# Side-chain changes in a minibinder against endoribonuclease YbeY

The target was endoribonuclease YbeY: MNKYSVKLDLFKNKDSRIPSKKHFKNLVQIISNIQKKSIFVSIKCVKKIEMIRLNKLYRNINKETNILAFPFKGPIVNQELKNFVGDLAICYETVIQEAIQGNKSILYHFSHIIIHGILHLIGFDHLNNSSAKKMESLERKILLILD

The starting minibinder was: MTKAQLKIAKNHPFYKTLKRRAKALEEAIASGELSPEELKEYKEQYKKLKAILEDPEVLKIFADDEEDDDD

Every structure and outcome here reflects a computed prediction of the interface, not a laboratory measurement.

## Lys40Ala

The first mutant carried Lys40Ala in the binder's third helix and was predicted to leave binding about the same. Neither lysine nor alanine kept up any contact with the target, so removing the long, charged side chain apparently cost nothing at the interface. The starting design remained the current lead.

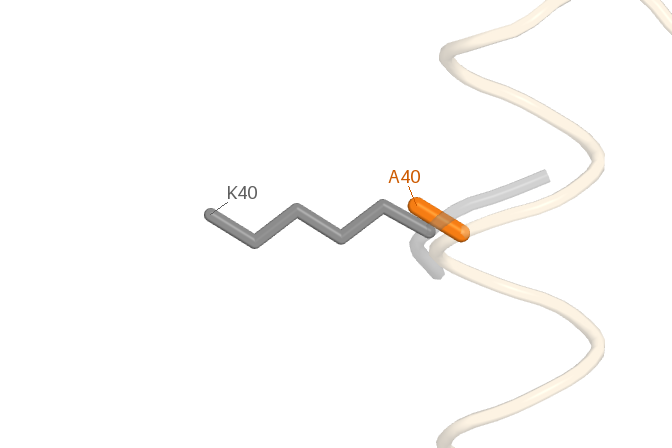
The Lys40Ala site, with the old side chain in gray and the new one in orange; target residues, blue in close-ups, were too distant to draw here. Only one of the repeated predictions is pictured each time, with dashes for its possible hydrogen bonds; some don't hold up in repeat predictions, and the text doesn't count them.

## Thr17Trp

Thr17Trp, in the binder's second helix, was expected to make little difference to affinity. Threonine had only grazed the target's Phe11, Ser42 and Asp87. Tryptophan lay against Phe11, Lys44 and Asp87 and formed hydrogen bonds to Ser42 and Asp87.

Elsewhere, however, binder residues Phe14, Ala24 and Tyr42 lost their packing with target residues Asp87, Phe72 and Gly74, respectively. The bulky ring may simply have traded old contacts for new ones, and it was not kept.

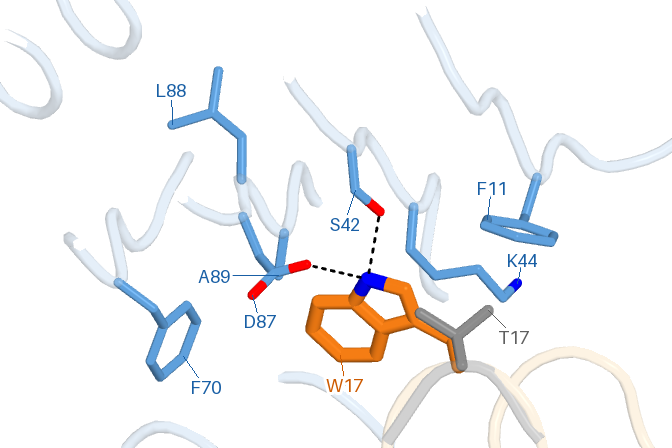
Thr17Trp near target Phe11, Ser42, Lys44 and Asp87, with the old binder overlaid on the new pose.

## Val58Leu + Glu67Pro

Together, Val58Leu + Glu67Pro were predicted to boost binding. In the binder's fourth helix, valine had scarcely reached the target's Arg53 and Leu57, whereas the longer leucine settled against both and against Leu54. In the binder's tail, Glu67 had rested on target Phe11, while proline only brushed Lys12 and Lys14.

The second helix also shifted its contacts, gaining target Asn78 and Leu81 while binder Arg21 lost its packing against target Phe72 and its hydrogen bond to the Phe70 backbone. Better filling of a hydrophobic patch by leucine is a plausible explanation, but neither change was tested alone. Both entered the current lead.

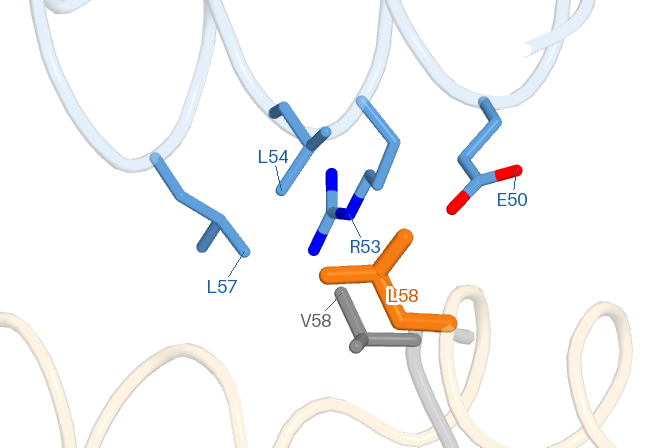
Val58Leu beside target Glu50, Arg53, Leu54 and Leu57.

## Glu38Phe

The Glu38Phe mutant, altered in the binder's third helix, was expected to enhance affinity. Glutamate had leaned on the target's Pro75, and phenylalanine covered Gly74 as well. A glycine-proline stretch offers exposed backbone and a nonpolar ring, which probably suited an aromatic face better than a carboxylate.

Binder Ala24 also gained a backbone hydrogen bond to target Asn78 and packing against Glu80, although the binder's Glu27 and Gln45 lost hydrogen bonds. Phe38 was carried forward.

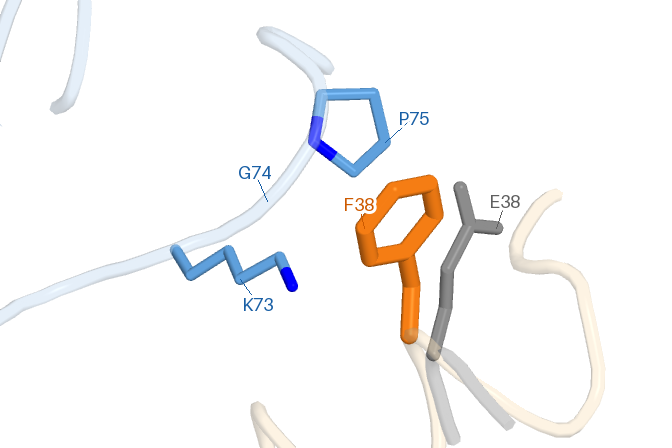
Glu38Phe with target Lys73, Gly74 and Pro75.

## Lys48Ile + Pro67Asp

Combining Lys48Ile + Pro67Asp was predicted to diminish binding. Lys48, in the binder's third helix, had both touched and hydrogen-bonded to the target's Tyr58. Isoleucine kept the packing and reached target Phe70, but its side chain could not supply the hydrogen bond. In the tail, aspartate made only a glancing contact with target Lys12.

The missing bond may have mattered, as may the loss of proline's rigidity, but their effects could not be separated. Both changes were dropped.

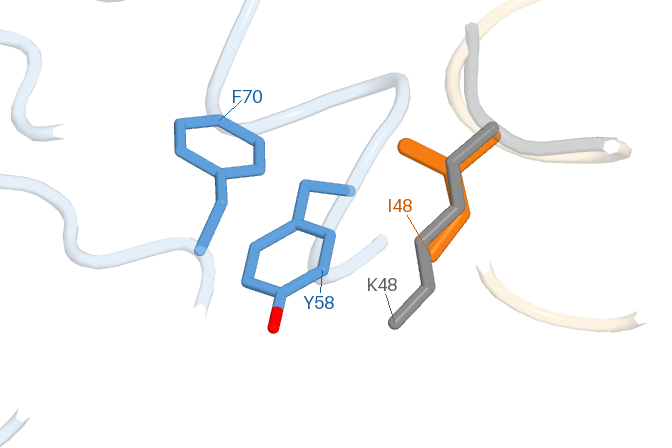
Lys48Ile next to target Tyr58 and Phe70.

## Leu25Asn + Asp55Tyr

Leu25Asn + Asp55Tyr was expected to reduce affinity sharply. In the current lead, Leu25 of the second helix sat against the target's Phe72, while the binder's loop residue Asp55 formed a salt bridge with target Arg53 and touched Leu57.

The mutant could not be placed reliably on the target, so its contacts were unknown. Making a hydrophobic contact polar and removing a charge pair could each have done harm. The current lead stood.

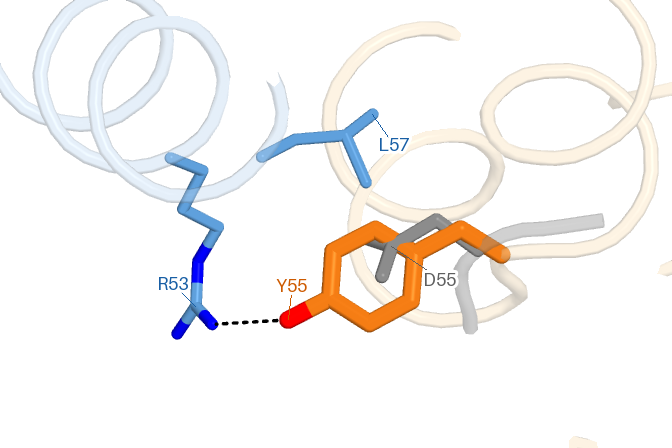
Asp55Tyr with target Arg53 and Leu57.

## Asp70Thr

With Asp70Thr, near the end of the binder's tail, predicted binding was essentially unchanged. Aspartate had formed a salt bridge with the target's Lys12 and a hydrogen bond to the backbone of Lys21, whereas threonine made no lasting contact. Such interactions may be worth little at a mobile chain end, where water competes for them. Asp70 stayed.

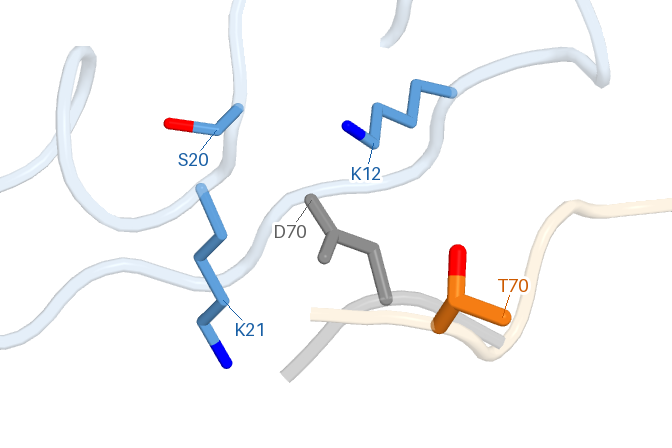
Asp70Thr and target Lys12, Ser20 and Lys21.

## Phe38Trp

The Phe38Trp mutant was expected to bind about as well as the current lead. The larger ring on the binder's third helix still covered target Gly74 and Pro75 and extended to Lys73, and binder Glu57 gained a salt bridge with target Arg53. Phenylalanine had presumably captured most of what this loop offered, and it was retained.

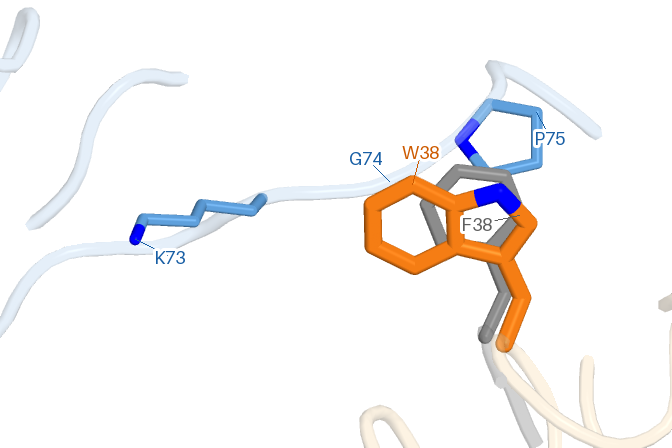
Phe38Trp alongside target Lys73, Gly74 and Pro75.

## Tyr42Arg

Tyr42Arg, one turn farther along the binder's third helix, was predicted to diminish binding greatly. Tyrosine had nestled among the target's Phe72, Gly74 and Leu81 while hydrogen-bonding to the Pro75 backbone. Arginine bonded to the backbones of Lys73 and Pro75 but lost that packing, and the second helix lost contacts with target Asn78 and Glu80.

Hydrogen bonds apparently could not replace an aromatic ring in this largely nonpolar spot. The change was discarded.

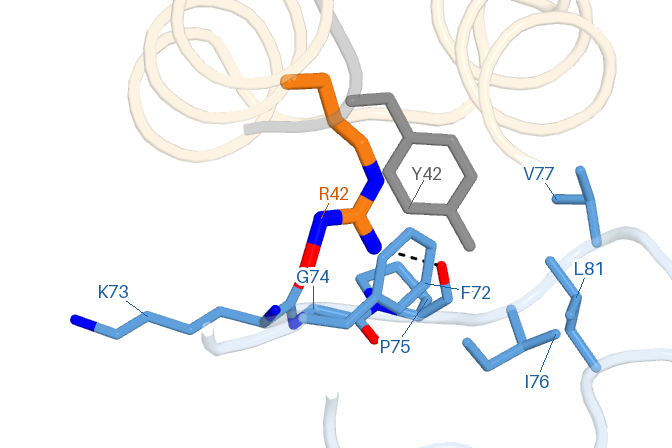
Tyr42Arg among target residues Phe72 through Val77 and Leu81.

## Ile61His + Asp65Met

The pair Ile61His + Asp65Met was expected to reduce affinity by a wide margin. On the binder's fourth helix, histidine touched the same target residues as isoleucine, Ile49 and Glu50, though with a flatter, more polar side chain. In the tail, methionine exchanged aspartate's hydrogen bond to target Asn13 for packing against Lys44.

Binder Asp55 and Leu58 also came away from target Leu57, and binder Asp68 lost its backbone hydrogen bond with target Lys12. Either change could have caused this wider loosening, and neither was kept.

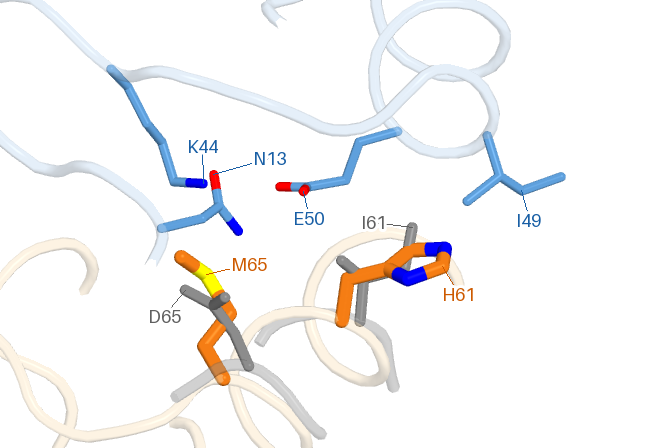
Ile61His + Asp65Met with target Asn13, Lys44, Ile49 and Glu50.

## Asp65Glu

Asp65Glu, at the same tail position, was predicted to boost binding. Where aspartate had hydrogen-bonded to the target's Asn13, glutamate formed a salt bridge with Lys44, despite lying near the like-charged target Glu50. Aspartate had made that bridge in the starting design, so the extra methylene may have brought it back within reach.

Other gains included a salt bridge from binder Glu57 to target Arg53 and packing of binder Asp68 against target Asn13. This mutant became the current lead.

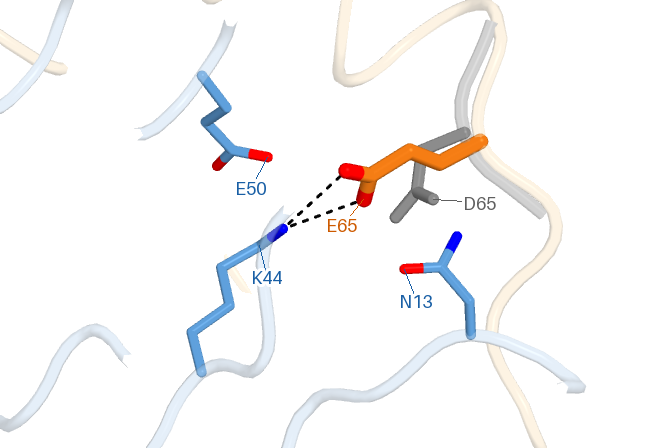
Asp65Glu near target Asn13, Lys44 and Glu50.

## Pro13Tyr

Early in the binder's second helix, Pro13Tyr was expected to reduce affinity severely. Both residues rested against the target's Phe11, but in the mutant, binder Asp68 lost its backbone hydrogen bond, salt bridge and packing with target Lys12. Proline's compact, rigid ring may have supported a geometry that let the tail dock nearby. Pro13 remained in place.

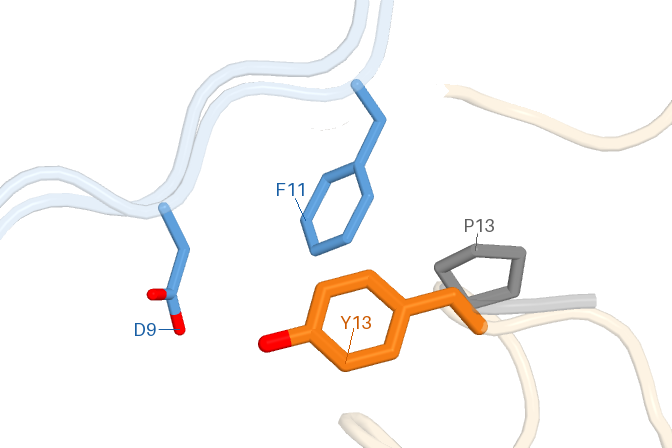
Pro13Tyr beside target Asp9 and Phe11.

## Phe14Trp

At the neighboring binder position, Phe14Trp was predicted to diminish binding. Tryptophan preserved phenylalanine's contacts with target Phe11 and Lys44 and added Leu54. Farther along the helix, however, binder Arg20 and Ala24 parted from target Glu80, and Ala24 lost its hydrogen bond to target Asn78. The bigger ring may have nudged the helix out of position, and it was not adopted.

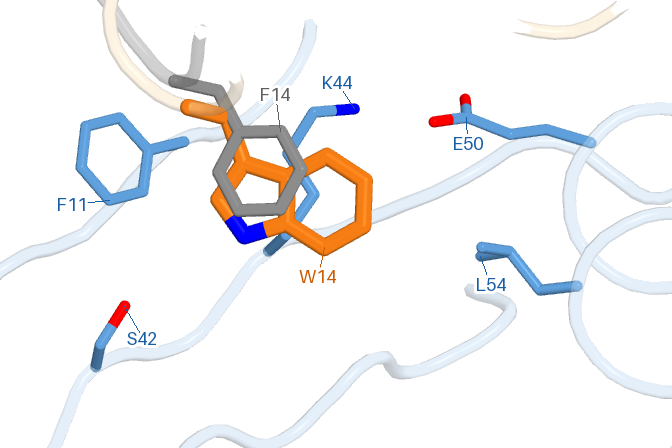
Phe14Trp with target Phe11, Ser42, Lys44, Glu50 and Leu54.

## Phe14Tyr

Phe14Tyr, at the same site, was expected to enhance affinity. Tyrosine touched the target's Phe11 and Lys44 just as phenylalanine had, with no hydrogen bond evident for its hydroxyl, so the local contacts did not explain the gain.

Elsewhere, binder Arg21 and Phe38 picked up target Leu81 and Lys73, respectively, and binder Lys48 gained a backbone hydrogen bond to target Tyr58, while some other packing was lost. Tyr14 joined the current lead.

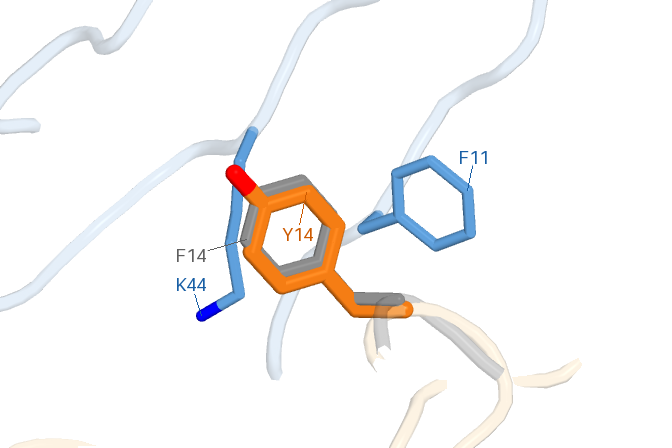
Phe14Tyr next to target Phe11 and Lys44.

## Leu49Lys + Asp71Thr

The Leu49Lys + Asp71Thr mutant was predicted to boost binding. Leu49, in the binder's third helix, had had no stable partner on the target, but lysine formed a salt bridge with Asp87. At the binder's tip, aspartate had skimmed target Lys21, whereas threonine lay against Leu10.

Binder Arg21 meanwhile moved its salt bridge from target Asp87 to Glu80 and gained packing with Phe40. Lysine may have freed the arginine for other partners, although the threonine could also have contributed. Both changes were kept.

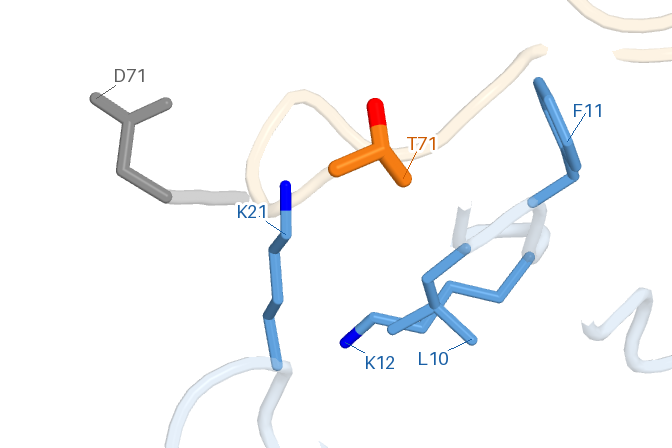
Asp71Thr near target Leu10, Phe11, Lys12 and Lys21, with the old binder overlaid on the new pose.

## Leu25Ser

Leu25Ser, in the binder's second helix, was expected to reduce affinity. Leucine had fitted against the target's Phe72 and Leu81, while the small, polar serine hardly reached Leu81. Binder Arg21 also left that target leucine, gaining contacts with Ser42 and Glu80. Lost hydrophobic packing was the likely cause, consistent with the earlier mutant containing Leu25Asn. Leu25 was retained.

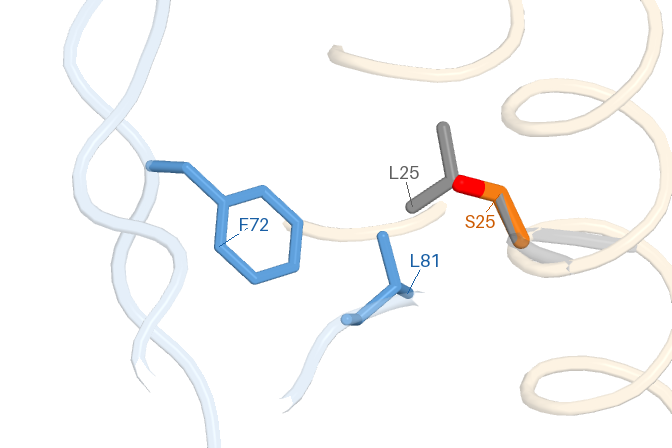
Leu25Ser with target Phe72 and Leu81.

## Val58Leu + Glu67Pro + Glu38Phe + Asp65Glu + Phe14Tyr + Leu49Lys + Asp71Thr

The best design overall combined these seven changes: MTKAQLKIAKNHPYYKTLKRRAKALEEAIASGELSPEFLKEYKEQYKKKKAILEDPELLKIFADEEPDDDT

It was predicted to bind far better than the starting minibinder, and its interface was modelled with confidence.

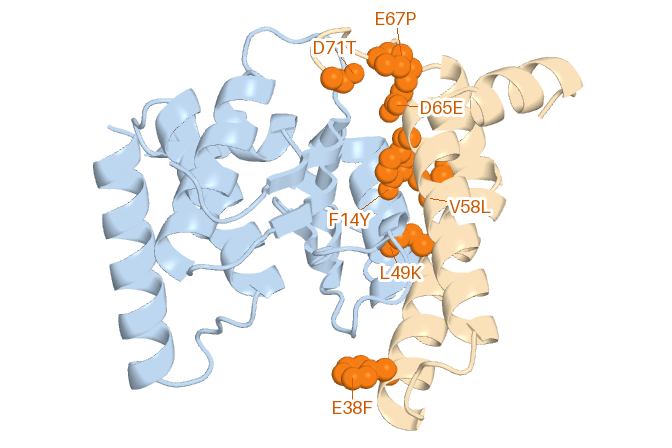
The final complex, with the target in pale blue, the binder in pale orange and side chains that differ from the start as orange spheres.

## What YbeY wants from a binder

The predictions favored substantial nonpolar side chains against the target's Phe72, Gly74, Pro75 and Leu81: leucine at binder position 25, tyrosine at 42 and an aromatic ring at 38, where phenylalanine sufficed. Against target Phe11, they preferred proline at binder position 13 and tyrosine at 14. The target helix spanning Ile49 to Tyr58 was met by the binder's aliphatic Ile52, Leu58 and Ile61, along with Lys48, though none was tested alone.

Around those patches, the favored design paired charges: binder Glu65 with target Lys44, binder Lys49 with target Asp87, binder Arg20 and Arg21 with target Glu80, and binder Asp55 and Glu57 with target Arg53. The hold of binder Asp68 on target Lys12 also appeared worth preserving, whereas binder positions 40 and 70 tolerated the changes tried.

The predictions argued against small polar residues at binder position 25, arginine at 42, tyrosine at 13 and the pairing of His61 with Met65. Nor did they reward bulk for its own sake: tryptophan reached more of the target at positions 14, 17 and 38, yet improved predicted binding at none of them.